# Antibody Fv variants against an ArsR family regulator

The target was an ArsR family transcriptional regulator from Negativicutes.

Target sequence: MKDLAQIFKALGDETRLEIVKMLRGRQLCVCEIMDAFKLSQPAISHHLKILRQAGVIDDAKEGKWVFYSLNPEAFRLIEAFLTQIRRLDEGEARRRPCSPYQIQQEEEEE

Starting Fv, numbered sequentially along each chain: VH: QVQLVQSGAEVKKPGASVKVSCKASGYTFILYRIHWVRQAPGQGLEWMGYIFPNNGDTKYNEKFRGKATMTSDTSASTAYMELSSLRSDDTAVYYCARTYFGTLALAYWGQGTTVTVSS VL: DIVMTQSPSTLSASVGDRVTITCKASQDVLKYLAWYQQKPGKAPKLLISDASTLQSGVPSRFSGSGSGTEFTLTISSLQPDDFATYFCQQHLVTPLTFGQGTKLEIK

Here is the predicted structure of the unmutated complex.
């Protein structure tokens, strides 16, 4: 598995998010992806490389064609992470006073 | 129709190796990972790992690292799993399997290859 | 690794019975739980993915439910063809892991 942080970094771009949306439920060749954008071929290829290296998409060469598809494991990792964060009410919240400039007093109750 | 057809049963002595084949048809071979699953006699199912035929990338269950080697031949649409240094507890049925598009659930299975290791 | 635990290990039932098999995960697997049927000498057959999605060609008497860590497979009216071993499997992440199986036997 690629690091979850690498996945988020790869998705932190408007163009890459749109590419991911295009690939939902589909396998697309590079030509089909390029037709949807007003970007140069090198710019689209750069985005695809970032997504592939982070494990967000898979590429596969068949003859002269390259097909792209989403890697389901990457998205399941994201979903699991977000679900854990949303379940904050299932954990016990604790507060400890902390100030790098105020060391003399601590409050600790339960 | 998606089909995975495996090589026939093997009987081996301890210390030998065996290479099981899994020939795929009915889909574009390089677009999907081929998974390998083991079932020892009277036991449950164990995921061993996969190979992605497009680029040869593998992922192994740590239990089988060093025991299993997964390869593929894209021109033959065939995946292989080699087991080395066979022991009697390697006796099992070995399945190849493929997912549906967009999932990790194993929708398509080979018929299984029985490997028997006996002295 | 995510440990999958099935219960019961063996279940005896008669044709027409409603049967339920339970699968528990050692950690949250969201909805990513599959059920397989395996008959002797045959490969497993995928019945249900994503906890409740019935696969094409699977009779509607099979259903799945649950999310998170606890899941069930239900057969509403058992048929002779349904006597087999059933496995659950989490498909959230690799390594993919299976329950130990439930053998459904004719009473």
């Amino acid at each position: 598995m690629k690091d979850l942080a690498q996945i988020f970094k790869a998705l932190g771009d408007e163009t890459r998010l749109e590419i991911v949306k295009m690939l939902r439920g589909r396998q697309l060749c590079v030509c089909e992806i390029m037709d949807a954008f007003k970007l140069s071929q090198p710019a689209i290829s750069h985005h695809l490389k970032i997504l592939r290296q982070a494990g967000v998409i898979d590429d596969a060469k068949e003859g002269k064609w390259v097909f792209y598809s989403l890697n389901p494991e990457a998205f399941r990792l994201i979903e699991a992470f977000l679900t854990q964060i949303r379940r904050l009410d299932e954990g016990e919240a604790r507060r400890r006073p902390c100030s790098p400039y105020q060391i003399q007093q601590e409050e600790e109750e339960e | 129709q998606v089909q995975l057809v495996q090589s026939g049963a093997e009987v081996k002595k301890p210390g030998a190796s065996v290479k099981v084949s899994c020939k795929a048809s009915g889909y574009t071979f390089i677009l999907y990972r081929i998974h390998w699953v083991r079932q020892a006699p009277g036991q449950g199912l164990e995921w061993m790992g996969y190979i992605f035929p497009n680029n040869g990338d593998t992922k192994y269950n740590e239990k089988f690292r060093g025991k299993a080697t997964m390869t593929s031949d894209t021109s033959a649409s065939t995946a292989y799993m080699e087991l080395s240094s066979l022991r009697s507890d390697d006796t099992a049925v070995y399945y190849c399997a493929r997912t549906y598009f967009g999932t990790l659930a194993l929708a398509y299975w080979g018929q299984g290859t029985t490997v028997t290791v006996s002295s | 690794d995510i440990v999958m635990t099935q219960s019961p290990s063996t279940l005896s039932a008669s044709v027409g019975d409603r049967v339920t098999i339970t699968c528990k995960a050692s950690q949250d697997v969201l909805k990513y739980l599959a059920w397989y049927q395996q008959k002797p000498g045959k490969a497993p057959k995928l019945l249900i993915s994503d906890a409740s999605t019935l696969q094409s060609g699977v009779p509607s008497r099979f259903s799945g439910s649950g999310s998170g860590t606890e899941f069930t497979l239900t057969i509403s009216s058992l048929q002779p063809d349904d006597f087999a071993t059933y496995f659950c499997q989490q498909h959230l992440v690799t390594p993919l892991t299976f329950g130990q199986g439930t053998k459904l036997e004719i009473k």

All structures and binding effects here were computed, and none was measured.

## Heavy-chain loops and light-chain contacts with the target helices

The first mutant was heavy Arg33→Asn + heavy Leu104→Asp + light Leu92→Lys. Heavy Arg33 had formed a salt bridge with target Asp58, heavy Leu104 had grazed target Pro72, Glu73 and Arg76, and light Leu92 had rested against that arginine. Predicted binding was reduced relative to the start. No reliable pose emerged, but charge was a plausible cause: the substitutions removed an ion pair while putting an acid near target Glu73 and a base near target Arg76.

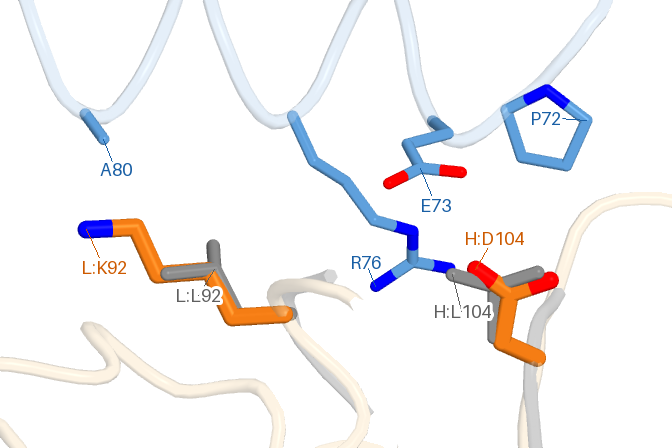
Heavy Leu104→Asp and light Leu92→Lys overlaid on the earlier pose, with old side chains gray, new ones orange and target Pro72, Glu73, Arg76 and Ala80 blue. Here and below, any dashes link polar atoms that lie close in one sampled model; a bond that most other predictions lack is treated as absent in the text.

Light Tyr32→Phe removed the hydroxyl from a residue that had lain against target Arg76 and Glu79 and hydrogen-bonded to the latter. Predicted affinity fell. The model could not place this mutant confidently, but since phenylalanine kept the ring, the hydroxyl's bond was probably what mattered.

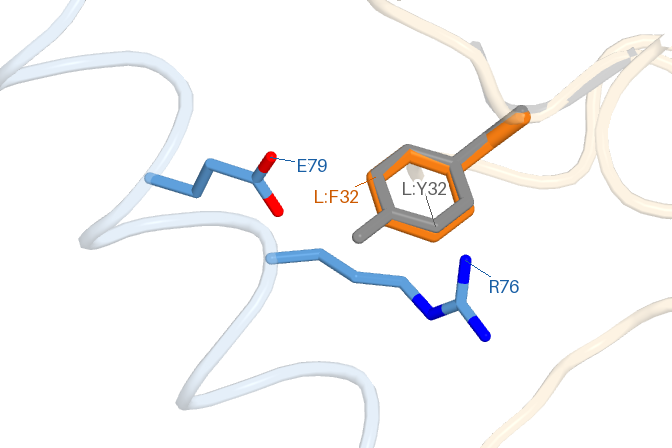
Light Tyr32→Phe overlaid on the earlier pose, beside target Arg76 and Glu79.

Next came heavy Thr103→Tyr + light Tyr32→Trp + light Val93→Ile. The threonine had skimmed target Pro72 and Arg76, the tyrosine had bonded to target Glu79, and the valine had touched target Leu77. This mutant underperformed in silico, and its pose was uncertain. Every side chain grew, so crowding may have contributed, as may the missing hydroxyl at light 32.

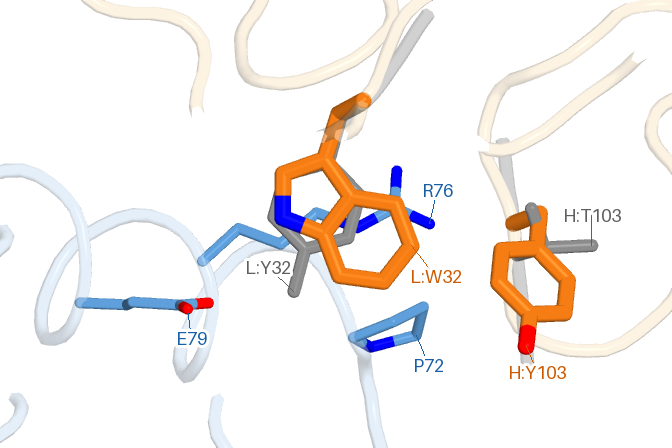
Light Tyr32→Trp and heavy Thr103→Tyr with target Pro72, Arg76 and Glu79.

Light Thr94→Tyr replaced a CDR-L3 residue that had held target Glu73 through both backbone and side-chain hydrogen bonds. By the model, the mutant was less likely to bind. There was no dependable structure, but tyrosine carries its hydroxyl much farther from the backbone and probably could not reproduce threonine's compact grip.

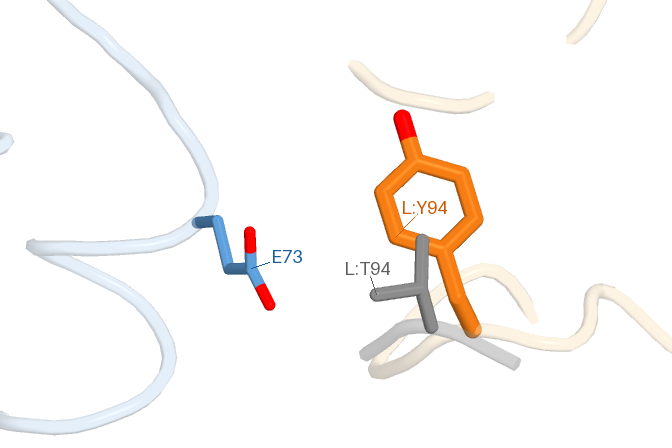
Light Thr94→Tyr beside target Glu73.

Heavy Asn54→Leu + light Asp28→Ser changed polar contacts on both chains. The asparagine had hydrogen-bonded to the backbone of target Asp59 and Lys61, and the aspartate had paired with target Arg87. Predicted binding was reduced, leaving the start as the running best. The pose was unresolved; either leucine's lack of polar side-chain atoms or serine's lack of charge could have been responsible.

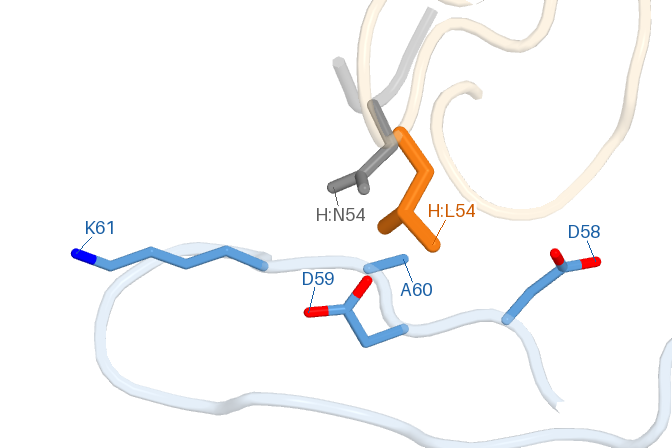
Heavy Asn54→Leu overlaid on the earlier pose, along target Asp58 to Lys61.

## CDR-H1 and CDR-H2 along the target strand

Heavy Ile30→Thr + heavy Leu31→Phe altered neighbours in CDR-H1. The isoleucine had lain across target Ala60, Lys61 and Glu62, while the leucine had reached only target Ala60. Predicted affinity rose sharply, and this became the running best.

Heavy Thr30 hydrogen-bonded to the backbone of target Lys61, and heavy Phe31 contacted target Gln27, Ala60, Glu62 and Phe67. Heavy Thr28 also gained a hydrogen bond to target Glu62. The broad ring probably covered surface that leucine had left open, while threonine supplied a polar partner for the strand, but their shares could not be separated.

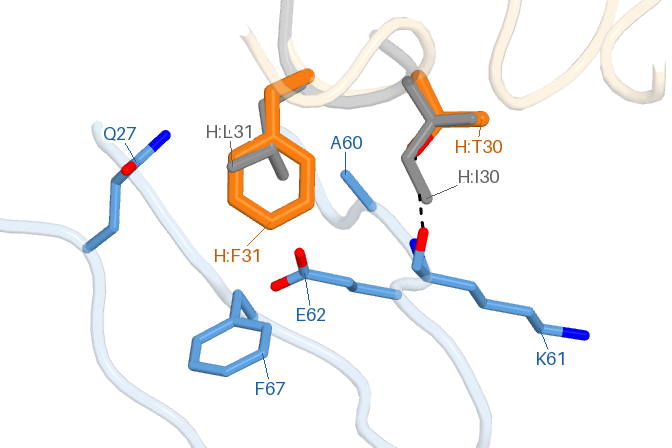
Heavy Leu31→Phe and Ile30→Thr with target Gln27, Ala60, Lys61, Glu62 and Phe67.

On that background came heavy Phe31→Gln + heavy Gly102→Asp + heavy Thr103→Met. The ring had covered the patch around target Phe67, whereas the two CDR-H3 residues had only brushed target Pro72 and Arg76. The combination was predicted to diminish binding greatly and gave no trustworthy pose. Losing the aromatic contact was one possible reason, and forcing a side chain into a glycine position was another.

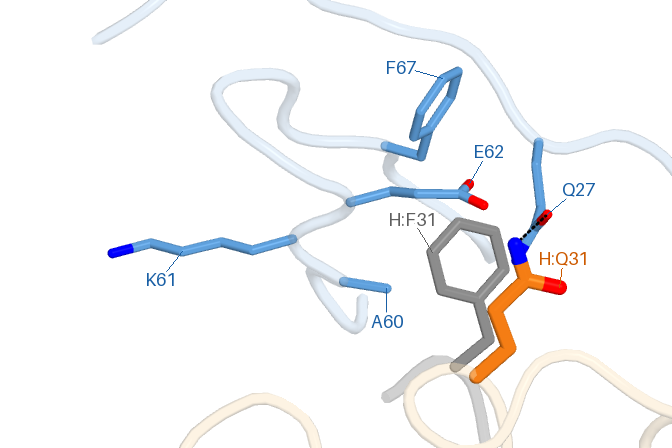
Heavy Phe31→Gln with target Gln27, Ala60, Glu62 and Phe67.

In heavy Thr30→Gln + heavy Thr103→Tyr, the first threonine had bonded to the backbone of target Lys61, and the second had sat at the fringe of target Pro72 and Arg76. Predicted affinity fell steeply. The complex could not be modelled with confidence, so a poor fit of either larger side chain remained a guess.

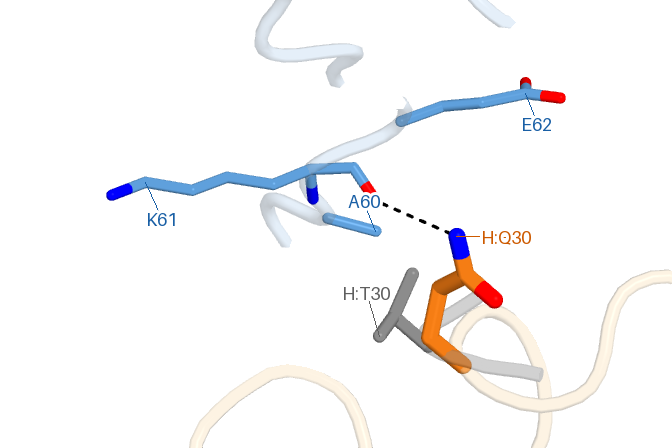
Heavy Thr30→Gln near target Ala60, Lys61 and Glu62.

Heavy Phe52→Lys changed a CDR-H2 ring that had leaned on target Asp58. The mutant outperformed the running best in silico and replaced it. The lysine formed a salt bridge with that aspartate, suggesting that, in this version of the loop, a positive charge suited the carboxylate better than a nonpolar ring did.

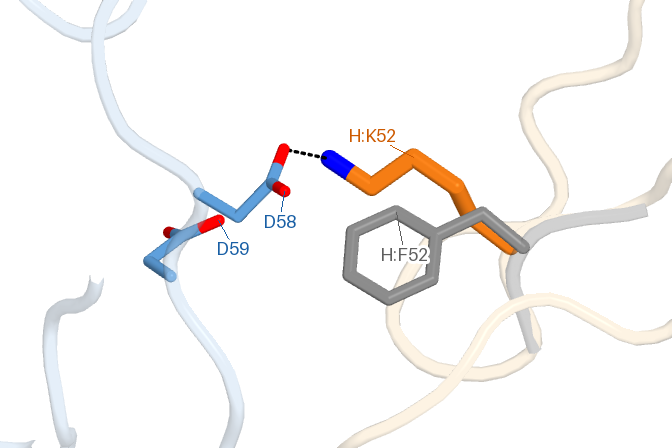
Heavy Phe52→Lys beside target Asp58 and Asp59.

Heavy Thr30→Val + heavy Lys52→Phe + heavy Asn54→Gly followed. The threonine had bonded to the backbone of target Lys61, the lysine had paired with target Asp58, and the asparagine had bonded to the backbone of target Asp59 and Lys61. Predicted binding was improved, and all three substitutions were carried forward.

Heavy Val30 touched target Glu62, heavy Phe52 met target Asp58 and Ala60, and heavy Gly54 made a backbone-to-backbone hydrogen bond with target Lys61. Heavy Asn55 now bonded to both the backbone and side chain of target Asp59. Against that, target Glu62 lost its hydrogen bond to heavy Thr28 and its contact with heavy Phe31, and heavy Phe101 left target Ser69. Glycine's flexibility may have let the loop settle along the strand, though no mutant tested it alone.

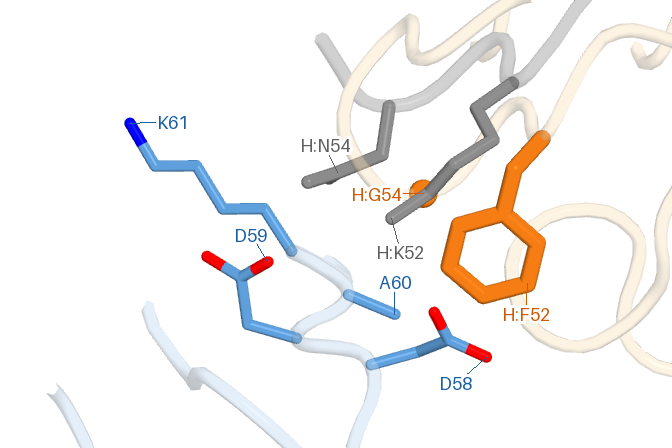
Heavy Asn54→Gly and Lys52→Phe along target Asp58 to Lys61.

## The CDR3 loops and their surroundings

Heavy Phe101→Leu shrank a CDR-H3 residue that had spanned the target loop of Gly25, Arg26 and Gln27. Predicted binding was essentially unchanged, and the running best kept phenylalanine. Leucine reached only target Gly25, which suggested that the ring's other contacts contributed little.

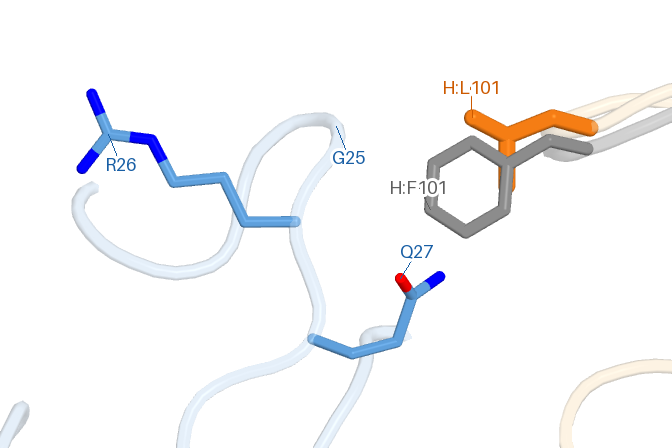
Heavy Phe101→Leu with target Gly25, Arg26 and Gln27.

The next mutant was heavy Asp57→Gln + heavy Lys59→Asn + light His91→Trp. The aspartate had formed a salt bridge with target Arg52, while the lysine and histidine had made glancing contact with target Glu73 and Arg76, respectively. By the model, it was far less likely to bind.

Light Trp91 lay against target Arg76 and made a backbone hydrogen bond to it, and heavy Arg33 and Tyr50 picked up target Glu73. However, the bridge to target Arg52 disappeared, and heavy Asn55 and Phe101 lost some packing. The missing ion pair or the tryptophan's bulk may have outweighed the new contacts.

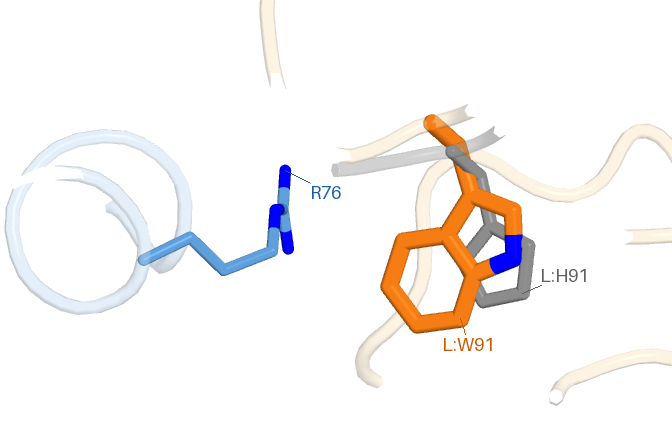
Light His91→Trp beside target Arg76.

Heavy Leu104→Lys put a charge where leucine had rested against target Glu73. Predicted affinity fell a long way. The lysine did form a salt bridge with that glutamate, but it also came close to the positive target Arg76. Light Thr94 lost its backbone hydrogen bond to target Glu73, and heavy Phe101 lost some loop contacts. Repulsion and the disturbed light-chain bond probably cost more than the bridge returned.

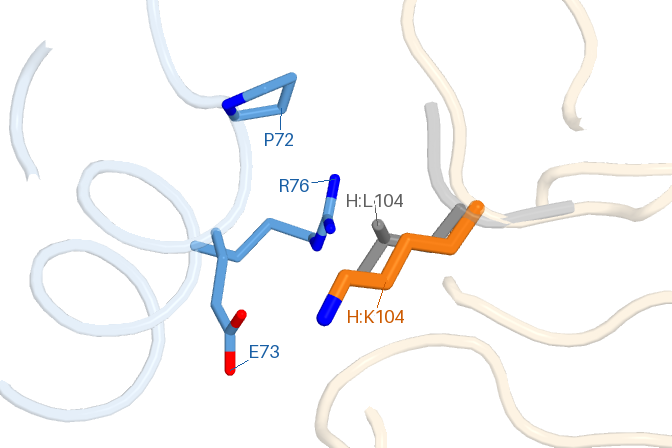
Heavy Leu104→Lys with target Pro72, Glu73 and Arg76.

Heavy Phe52→Asp + heavy Leu104→Tyr replaced the ring on target Asp58 and Ala60 together with the leucine on target Glu73. This mutant underperformed badly in silico and had no convincing pose. An acid facing target Asp58 would be expected to repel it, and tyrosine may have been too large for heavy 104.

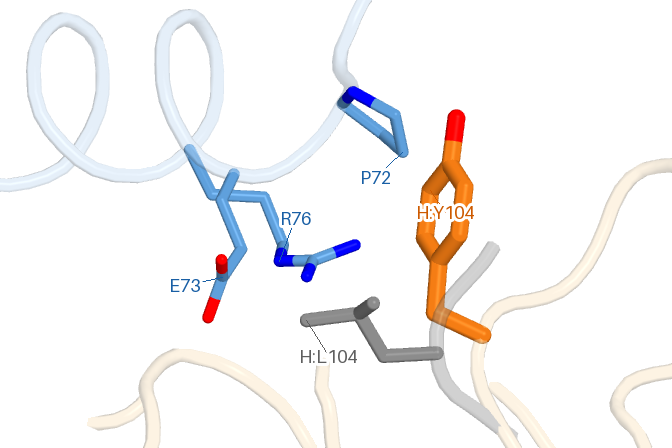
Heavy Leu104→Tyr near target Pro72, Glu73 and Arg76.

## Charged target residues across the site

Heavy Asn55→Arg changed the residue that had hydrogen-bonded to the backbone and side chain of target Asp59. The substitution was predicted to diminish binding. Arginine made a salt bridge with that aspartate but pressed against the like-charged target Arg52. Heavy Asp57 lost its bridge to target Arg52, and heavy Gly54 lost its bond to target Lys61, so the long cation apparently disrupted a network that the short amide had fitted.

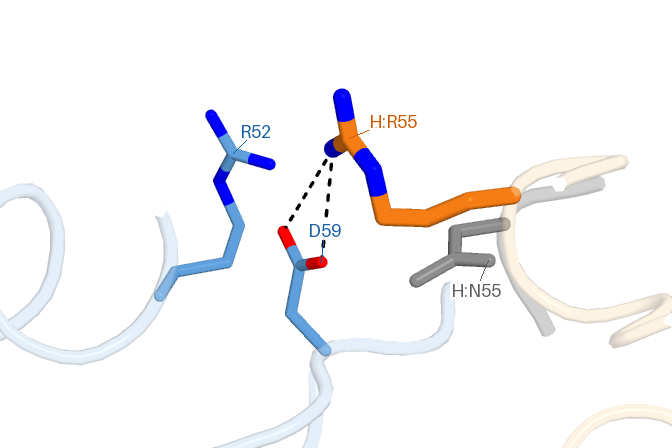
Heavy Asn55→Arg with target Arg52 and Asp59.

In heavy Phe52→Lys + heavy Asp57→Glu + light Val93→Pro, the ring had touched target Asp58 and Ala60, the aspartate had paired with target Arg52, and the valine had contacted target Glu73 and Leu77. Predicted binding was reduced.

Heavy Lys52 again bridged to target Asp58. Heavy Glu57 kept the pairing with target Arg52 but approached the negative target Asp59, and light Pro93 scarcely reached the helix. Because lysine alone had helped earlier, the other two substitutions were the likelier causes, although the loop around it had since changed.

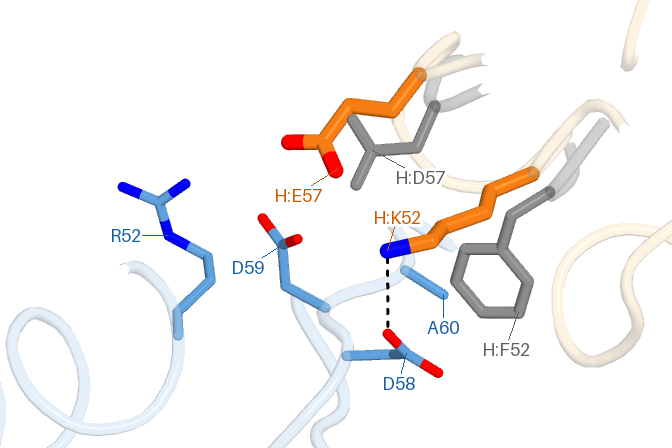
Heavy Phe52→Lys and Asp57→Glu with target Arg52, Asp58, Asp59 and Ala60.

Heavy Thr28→Lys + heavy Gly102→Asn replaced a threonine lying against target Glu62 and a glycine just within reach of target Pro72 and Arg76. Predicted affinity stayed about level, and neither substitution was kept. Heavy Lys28 formed a salt bridge with target Glu62, which heavy Phe31 touched again, and heavy Asn102 made a backbone hydrogen bond to target Arg76. Heavy Phe101 slipped off target Arg26 and Gln27. The contacts did not clearly explain why the new bonds brought no net gain.

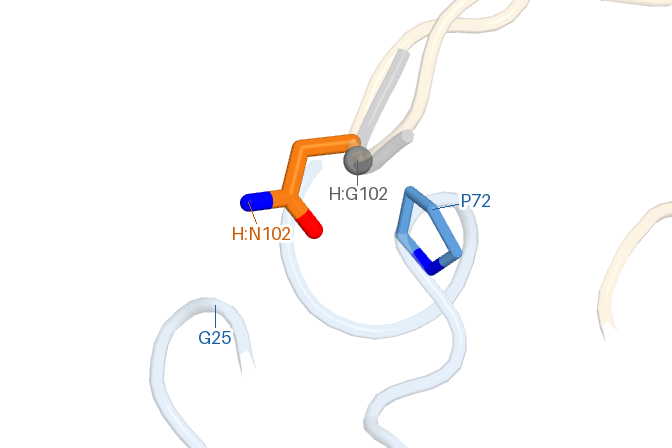
Heavy Gly102→Asn with target Gly25 and Pro72.

Heavy Arg33→Ser + light Tyr32→Ala shortened the arginine paired with target Asp58 and the tyrosine set against target Arg76 and Glu79. Predicted binding was greatly reduced. The model settled on no clear pose, but these small side chains presumably gave up anchors on both the strand and the helix.

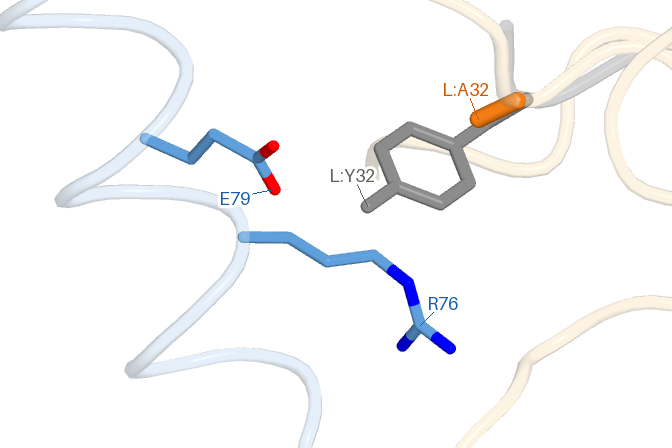
Light Tyr32→Ala beside target Arg76 and Glu79.

## The whole interface

The best design overall came from the tenth mutant and far outperformed the start in silico. Its net substitutions were heavy Ile30→Val + heavy Leu31→Phe + heavy Asn54→Gly, with heavy 52 back at phenylalanine.

Final Fv: VH: QVQLVQSGAEVKKPGASVKVSCKASGYTFVFYRIHWVRQAPGQGLEWMGYIFPGNGDTKYNEKFRGKATMTSDTSASTAYMELSSLRSDDTAVYYCARTYFGTLALAYWGQGTTVTVSS VL: DIVMTQSPSTLSASVGDRVTITCKASQDVLKYLAWYQQKPGKAPKLLISDASTLQSGVPSRFSGSGSGTEFTLTISSLQPDDFATYFCQQHLVTPLTFGQGTKLEIK

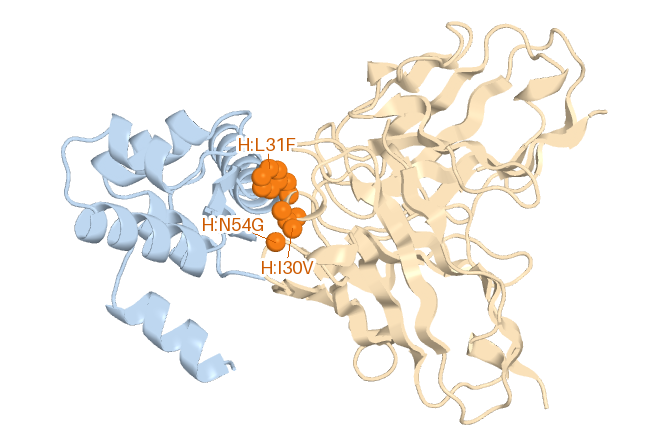
The final complex, with the target pale blue, the binder pale orange and side chains that differ from the start as orange spheres.

Along the target strand, the predictions favored an aromatic ring at heavy 31, a compact residue at heavy 30, and glycine at heavy 54 beside a hydrogen-bonding heavy Asn55, though the first three were only tested in combinations. They also favored designs that kept heavy Arg33 opposite target Asp58 and heavy Asp57 opposite target Arg52. Heavy 52 took phenylalanine or lysine depending on context, and heavy 101 tolerated leucine.

On the helical side, the predictions favored light Tyr32 with its hydroxyl on target Glu79, light Thr94 on target Glu73, and leucine at heavy 104. The best design also retained aliphatic side chains at light 30, 92 and 93, and light Asp28 facing target Arg87.

The predictions argued against removing these polar anchors, and against tyrosine at light 94 or, less certainly, heavy 103 and 104. They also disfavored positive charges at heavy 55 and 104, where reaching a target acid meant approaching a target arginine as well.